Scientist: The target is a cohesin domain-containing protein from unclassified Candidatus Aminicenantes: MASTSPAPPGISATFNPASAGTDAAVSFIIAVSANSKEIRSFGGEVAFDARMFVFQGVAKGSLTGSWALVDANESSPGTVRLGGSAGGSAAVAVNSSGTLIEIRFKVSGGDYGNGQQSRVCLAQLTDDLTQFASGEACAGFTLRK

The starting design is a 63-residue minibinder: MPKTIEVYFPETGETKTLEILKVKEIIKNFFRYELKDGDEYRKVHIYKKDGKNIALNSEEVKL

A model of the two together, with the target as the first chain:
């Protein structure tokens, strides 16, 4: 049953899967909920351990499928900048729920052993993501060997 | 001497040369510009492709 009380605006991250072995494809997925303002454009940076992950690419989320631009690039090892713009398409409406962007990684694992944890955070939020008071969205990943 | 940028606005088909007040790179080839258009200030998200500056989003702002 969905809650009947207003939920606070939220930005969150998940790994899918949250645990995997070397050479596996995993996604770091950014979701929003209950946003108090439209989202027509956004930006941010994802910091990750470049020994654990290799950046592979990006995909649009459920809320941004028709957007003119949803993209990301690795600006330096372990830092991916991401951004989006609706262009002529519909903005993410107030009080929406869904995903904005998927950052795709390949697990390298480096010299880490089984069970090594790695926390990845989206931060440095810009444009319409500044409405989210947390200022960040983080998720943990666990290496399996 | 003010710096300017030539911007193409797909919604109107118009190309305008506007004074640059601020610029921030969001990702490679995608920038947020704050531009002066006469007496108005605009925030324009510009995608740079094939030597062109394409406005993907534009809104009037108060600076």
């Amino acid at each position: 049953m969905a809650s009947t009380s207003p939920a606070p605006p939220g930005i969150s991250a998940t790994f899918n899967p949250a645990s995997a072995g070397t050479d596996a494809a995993v996604s770091f997925i950014i979701a929003v909920s209950a946003n108090s303002k439209e989202i027509r454009s956004f930006g941010g940076e994802v910091a990750f351990d470049a020994r654990m992950f290799v950046f592979q690419g990006v995909a649009k989320g459920s809320l941004t499928g028709s957007w003119a631009l949803v993209d990301a690039n690795e600006s330096s090892p372990g830092t991916v900048r991401l951004g989006g713009s609706a262009g002529g398409s519909a903005a993410v409406a107030v009080n929406s729920s869904g995903t904005l962007i998927e950052i795709r990684f390949k697990v390298s694992g480096g010299d880490y052993g089984n069970g090594q944890q790695s926390r990845v955070c989206l931060a440095q939020l810009t444009d319409d993501l500044t409405q989210f008071a947390s200022g960040e969205a983080c998720a943990g990943f666990t290496l399996r060997k | 001497m003010p710096k300017t940028i030539e911007v193409y606005f797909p919604e109107t088909g118009e190309t305008k040369t506007l004074e640059i007040l601020k610029v921030k790179e969001i990702i490679k080839n995608f920038f947020r510009y704050e531009l002066k258009d006469g007496d108005e200030y605009r925030k324009v998200h510009i995608y740079k492709k094939d030597g062109k500056n394409i406005a993907l989003n534009s809104e009037e702002v108060k600076l």

How does it sit?

Colleague: Every structure and outcome here comes from prediction rather than measurement. The binder lies against a target sheet and its loops. Binder I27, F30, Y47 and L56 pack on a patch that includes target L69, L82, G84 and S85. Binder R32, K43 and H45 gather around target D127, while binder E25 and N57 meet target R81 and R40, respectively.

Scientist: Take E25D, F30Y, R32E and L56E together. E25 and R32 form salt bridges with target R81 and D127, and F30 and L56 share target L69 and S85.

Colleague: The mutant ranks worse, with no reliable pose, so the start remains the incumbent. Acids facing target D127 and L69 could both be costly, but the effects cannot be separated.

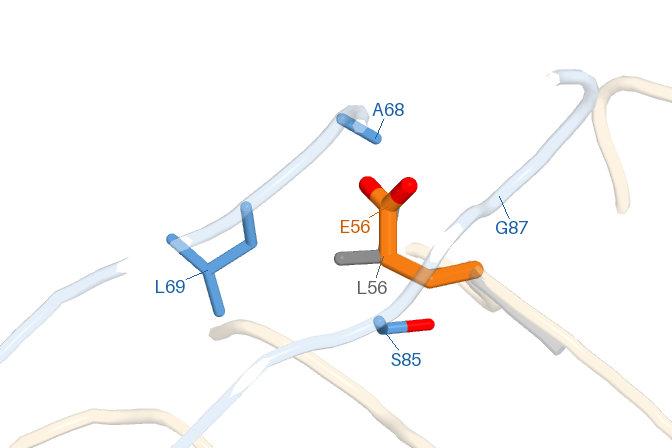
L56E, overlaid on the earlier pose, near target A68, L69 and S85, with the old side chain gray, the new one orange and target residues blue. Here and below, any dashes link polar atoms that lie close in one sampled model; some don't hold up in repeat predictions, and the text doesn't count them.

Scientist: What about E25D with L56M, again changing the partners of target R81 and L69?

Colleague: That is predicted to impair binding, and the placement is uncertain. A shorter acid or a more flexible hydrophobic side chain may fit less well.

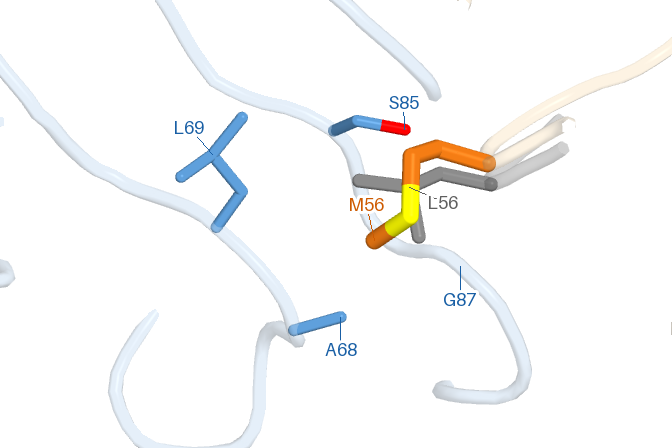
L56M near target A68, L69, S85 and G87.

Scientist: K43 pairs with target D127, and Y47 rests on target L69. How do K43L and Y47L fare?

Colleague: The pair ranks better and becomes the incumbent. Neither leucine keeps a steady contact, though binder H45 now packs on target D127. The contacts do little to explain the gain.

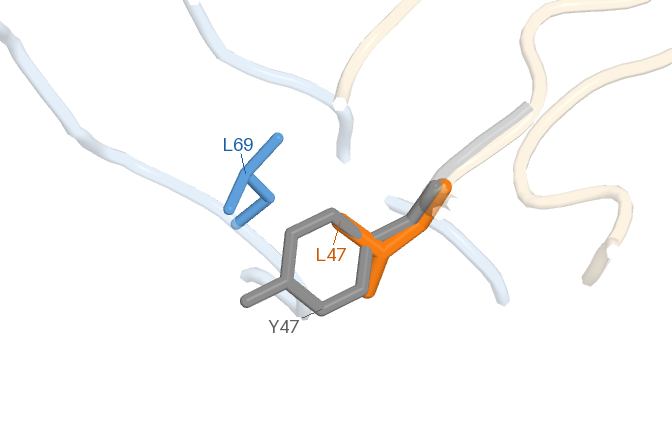
Y47L beside target L69.

Scientist: Next come I27V and N57E. I27 touches target D71, R81 and L82, and N57 leans on target R40.

Colleague: They are predicted to improve binding, and both carry forward. V27 adds target A72. E57 forms a salt bridge with target R40 and hydrogen bonds to S85 and the backbone of A86 and G87. An acid plausibly suits that positively charged loop pocket, though the credit may be shared.

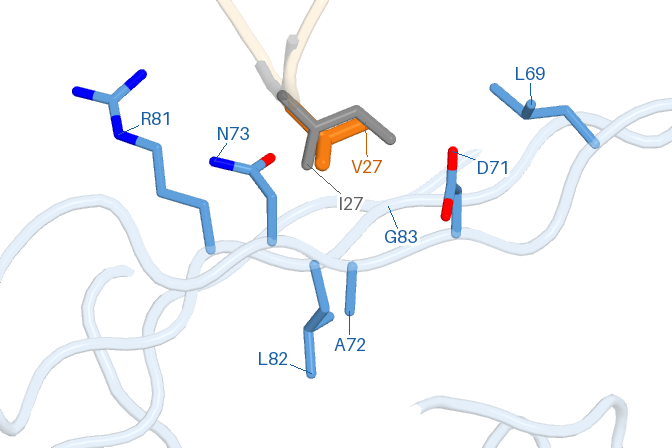
I27V among target D71, A72, R81 and L82.

Scientist: And T17I, where the threonine has no steady target contact?

Colleague: It ranks about level and is not kept. Isoleucine also stays off the interface.

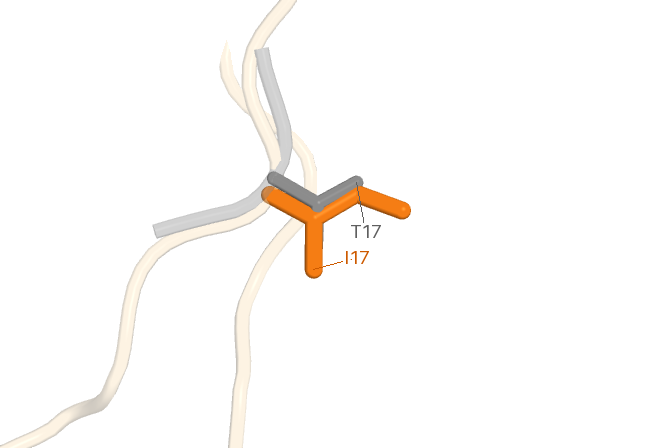
T17I, with no target residue near enough to draw.

Scientist: K22 also lacks a target partner. What does K22R do?

Colleague: The calculation is essentially indifferent, and the incumbent stands. Arginine keeps the charge and finds no partner either.

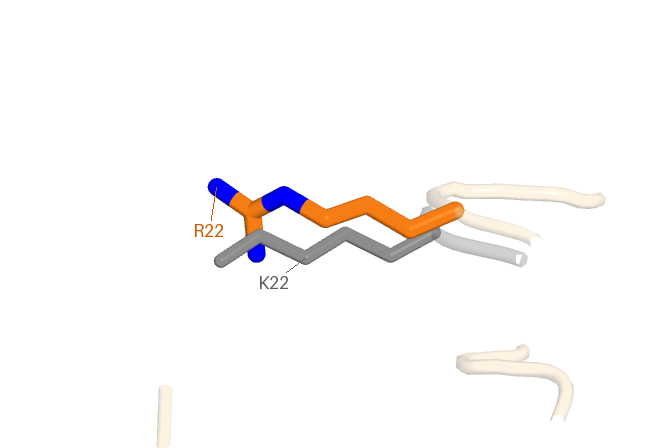
K22R, with no target residue close by.

Scientist: Consider E25K with E57K. E25 now makes a backbone hydrogen bond to target R81, and E57 pairs with target R40.

Colleague: The calculation strongly disfavors this mutant and finds no dependable pose. Both substitutions put positive charge near a target arginine, so repulsion is a likely cause.

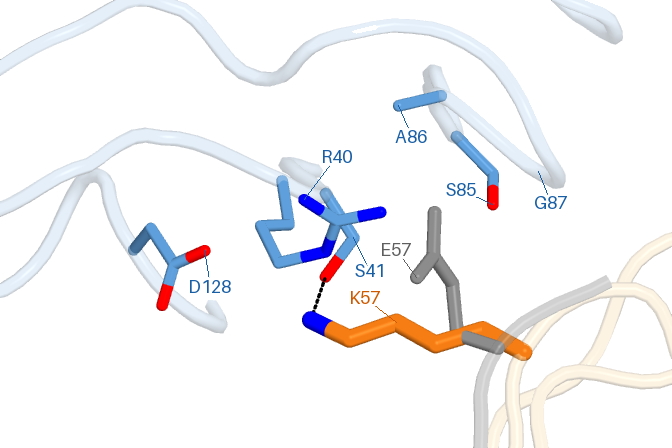
E57K near target R40, S85, A86 and G87.

Scientist: What of I26V, K28E, L56F and E57L? I26 grazes the target around R81, K28 has a backbone hydrogen bond to target N73, L56 packs on target A68 and S85, and E57 engages target R40.

Colleague: It ranks far worse, without a trustworthy pose. Leucine cannot replace the polar bonds of E57, but any of the substitutions could contribute.

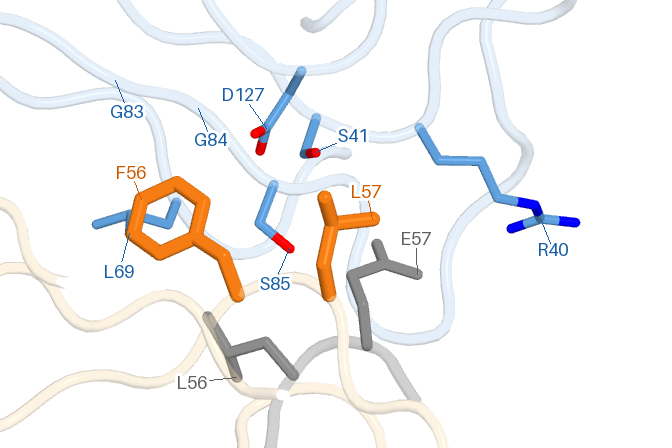
E57L and L56F near target R40, L69, G84 and S85.

Scientist: H45 packs on target S41 and D127 and hydrogen bonds to the latter. How does H45Y do?

Colleague: It underperforms in silico and is set aside. Tyrosine keeps those contacts, and binder R32 gains packing on target D127, so the contacts leave the drop unexplained.

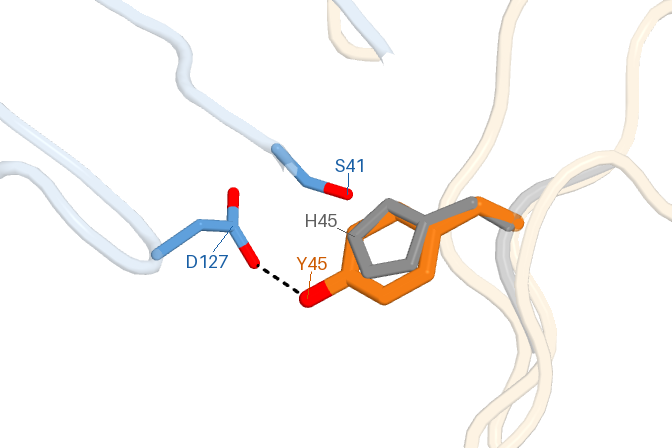
H45Y beside target S41 and D127.

Scientist: And D37I, at a strand position with no steady target contact?

Colleague: It is expected to hurt badly. Isoleucine makes no steady contact either. The aspartate may support the binder's own fold, but that is a guess.

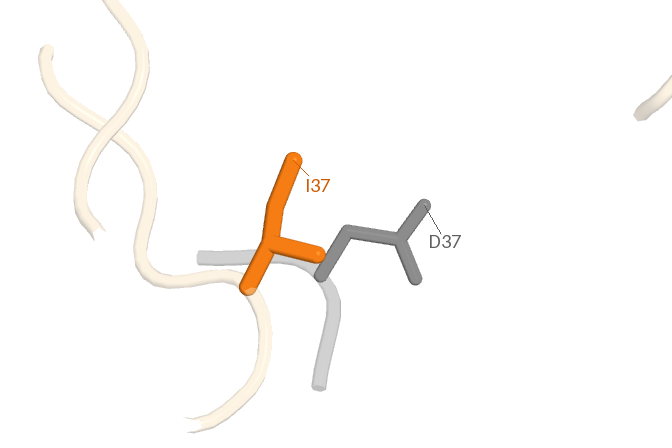
D37I, with no target residue within drawing range.

Scientist: F30 lies on target L69 and S85. What happens with F30M?

Colleague: The ranking hardly moves, so phenylalanine stays. Methionine covers the same residues plus target G84, suggesting that hydrophobic bulk matters more here than a ring.

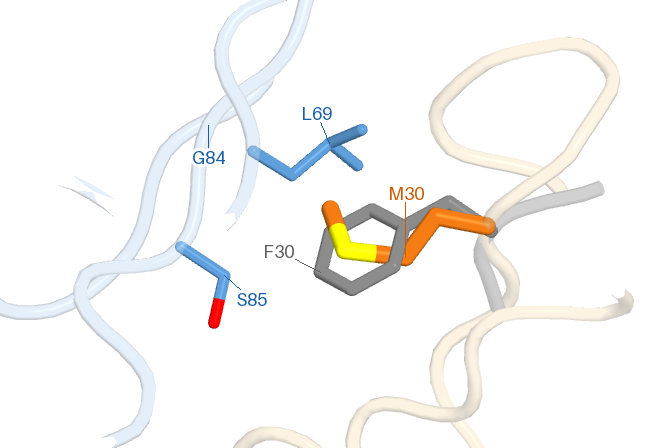
F30M against target L69, G84 and S85.

Scientist: How about R32H, at the salt bridge to target D127?

Colleague: That ranks far worse. Histidine manages only a hydrogen bond to target D127. Binder H45 loses its hold on that aspartate, and binder E57 its bond to target S85. Arginine's reach and charge probably steady the neighboring contacts.

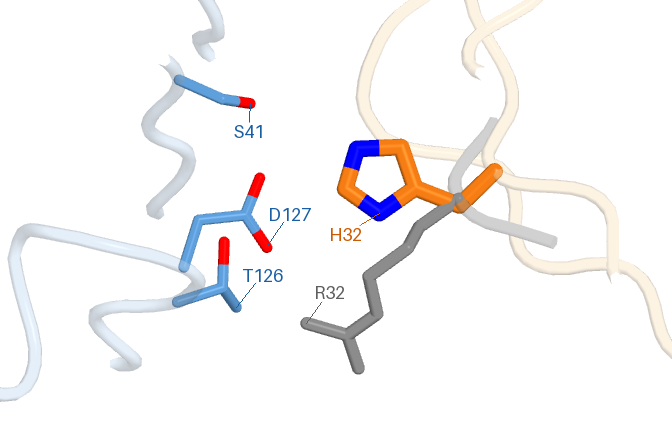
R32H near target S41, T126 and D127.

Scientist: Now V27M, E34Y, H45Y and K52V. V27 packs on target D71, A72, R81 and L82, H45 meets target S41 and D127, and the others have no steady partners.

Colleague: This mutant outperforms the incumbent in silico and replaces it. M27 extends to target N73 and G83, Y45 keeps the histidine's contacts, and Y34 and V52 stay clear. Binder F30 gains target G83 and G84, and binder L47 reaches target L69, though E57 loses its bond to target S85. Fuller packing may explain the gain. H45Y ranks worse alone, so it may be a passenger or depend on its companions.

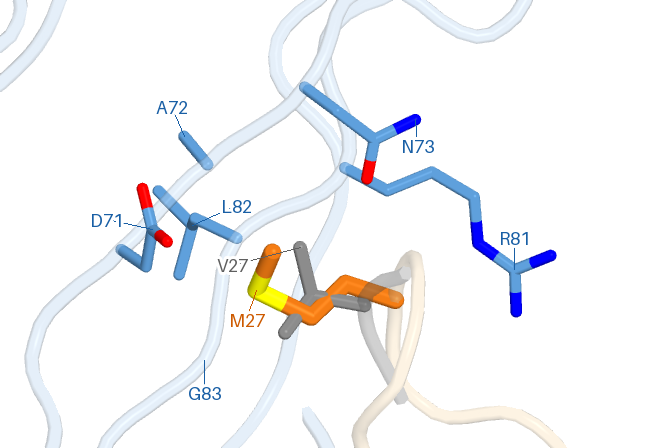
V27M among target D71, A72, N73, R81, L82 and G83.

Scientist: What about K28R with F30N? K28 contacts target N73, and F30 spans target L69 and G83 through S85.

Colleague: They are predicted to impair binding severely, and no convincing pose emerges. Small, polar asparagine probably covers that patch poorly, though K28R may contribute.

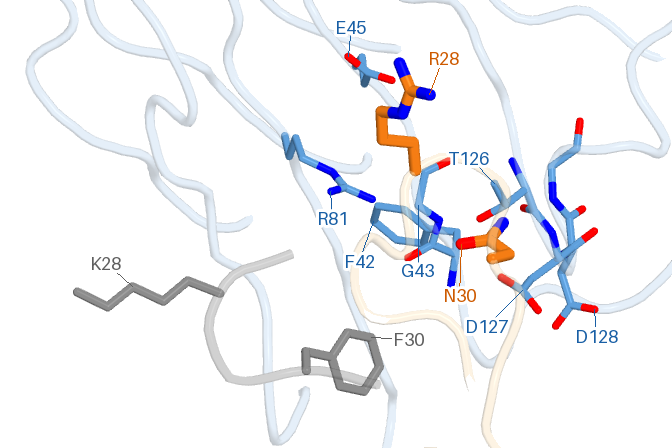
F30N and K28R, overlaid on the earlier pose, with target F42, G43, R81, T126 and D127.

Scientist: L43 has no steady target contact. What does L43K, restoring the starting residue, do?

Colleague: It is favored by the calculation and joins the incumbent. The old salt bridge to target D127 does not return, so contacts offer no explanation. Lysine may simply suit an exposed position.

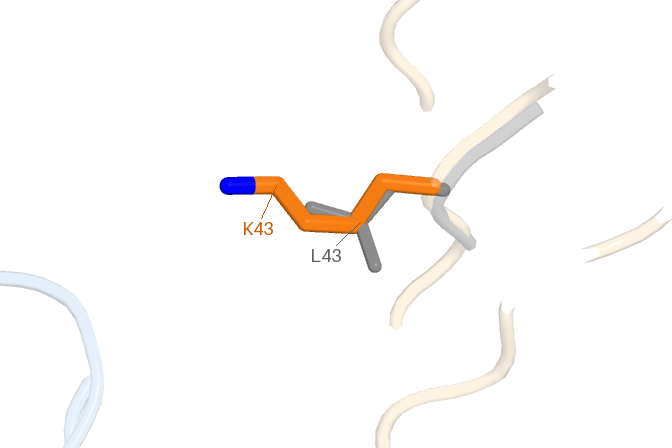
L43K, with no target residue near enough to show.

Scientist: L56 packs on target L69 and S85. How does L56A fare?

Colleague: It ranks much worse. Alanine only brushes target S85 and G87. Despite new contacts elsewhere, binder F30, L47 and E57 lose packing on target G83, L69 and R40, respectively. Leucine's bulk seems to brace the area.

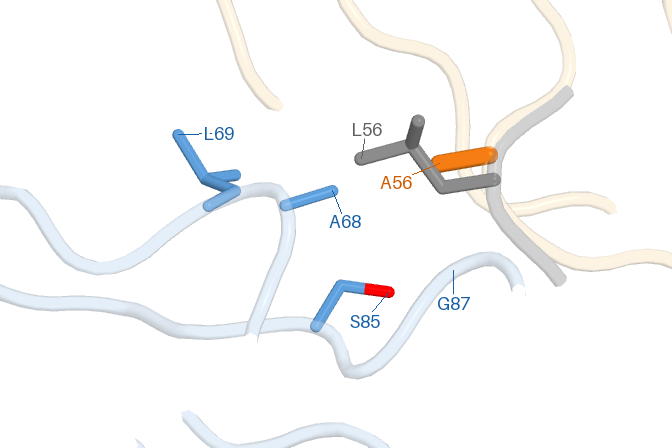
L56A near target A68, L69, S85 and G87.

Scientist: And L56Q, replacing that same leucine against target L69 and S85?

Colleague: It too is strongly disfavored by the calculation. Glutamine only skims target L69, S85 and G87. Binder M27 trades target A72 for L69, while F30 and R32 lose some packing. The site apparently needs nonpolar character as well as size.

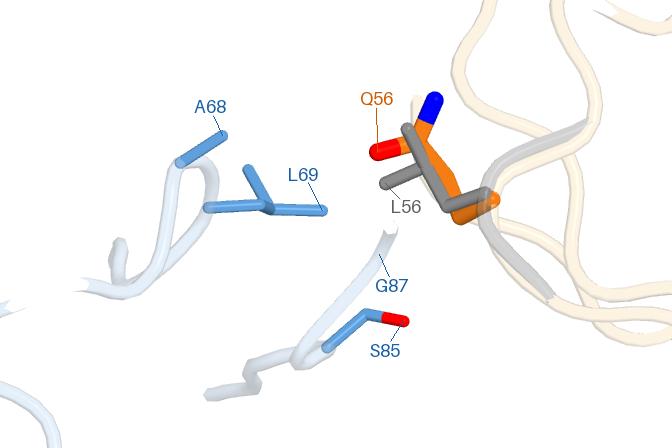
L56Q near target A68, L69, S85 and G87.

Scientist: Take F30M with E57D. F30 covers the patch around target L69, and E57 bonds to target R40 and the G87 backbone.

Colleague: The pair is expected to hurt greatly, and its pose is unresolved. F30M is neutral in an earlier background, so suspicion falls on aspartate, perhaps too short to bridge both partners.

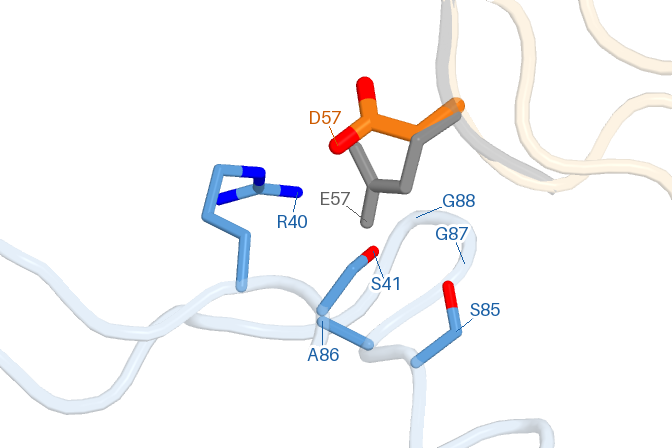
E57D, overlaid on the earlier pose, near target R40, S85, A86 and G87.

Scientist: What about I26W with E57Y? I26 makes a backbone hydrogen bond to target R81, and E57 pairs with target R40.

Colleague: The mutant heavily underperforms in silico, with no credible placement. Tyrosine gives up the charge, and tryptophan may crowd the strand pairing.

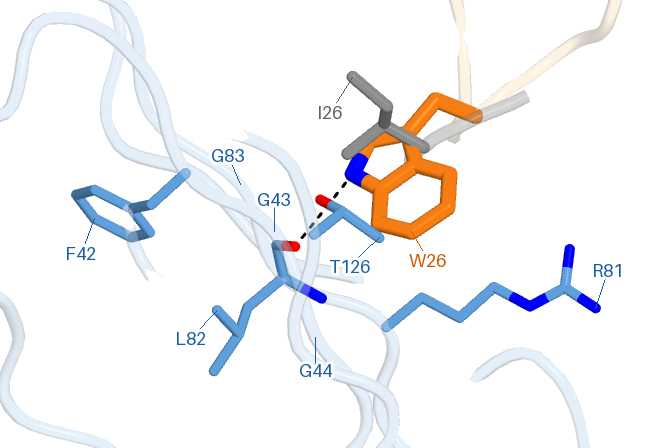
I26W near target F42, G43, R81, L82 and G83.

Scientist: Which design comes out on top?

Colleague: The incumbent that gains L43K, whose sequence is: MPKTIEVYFPETGETKTLEILKVKEIMKNFFRYYLKDGDEYRKVYILKKDGVNIALESEEVKL

It ranks far better than the start and has a confidently predicted interface. Its net substitutions are I27M, E34Y, H45Y, Y47L, K52V and N57E.

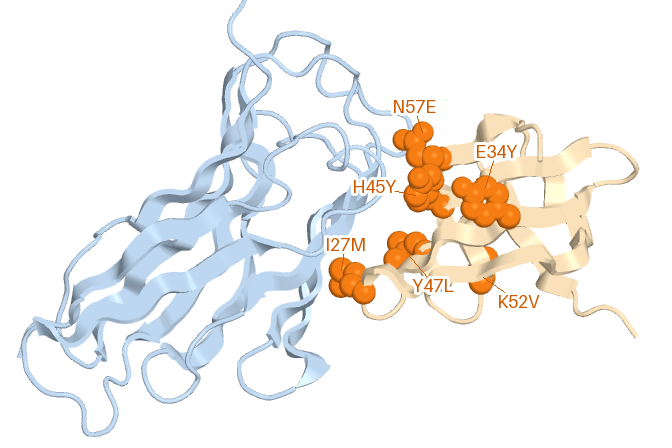
The final complex, with the target pale blue, the binder pale orange and side chains that differ from the start as orange spheres.

Scientist: So what does this target want from a binder?

Colleague: The predictions favor a strand whose positions 25, 26 and 28 make backbone hydrogen bonds to target R81 and N73. Beside it they favor hydrophobic cover, with methionine at 27 over target L82 and G83, phenylalanine or perhaps methionine at 30, and leucines at 47 and 56 around target L69. Opposite charges flank that patch, with binder R32 against target D127 and binder E57 against target R40. Tyrosine or histidine at 45 can hydrogen bond to target D127.

They disfavor a small or polar residue at 56, histidine at 32 and isoleucine at 37, even though 37 lies off the interface. Replacing E57 also looks risky, although that evidence comes only from combined substitutions.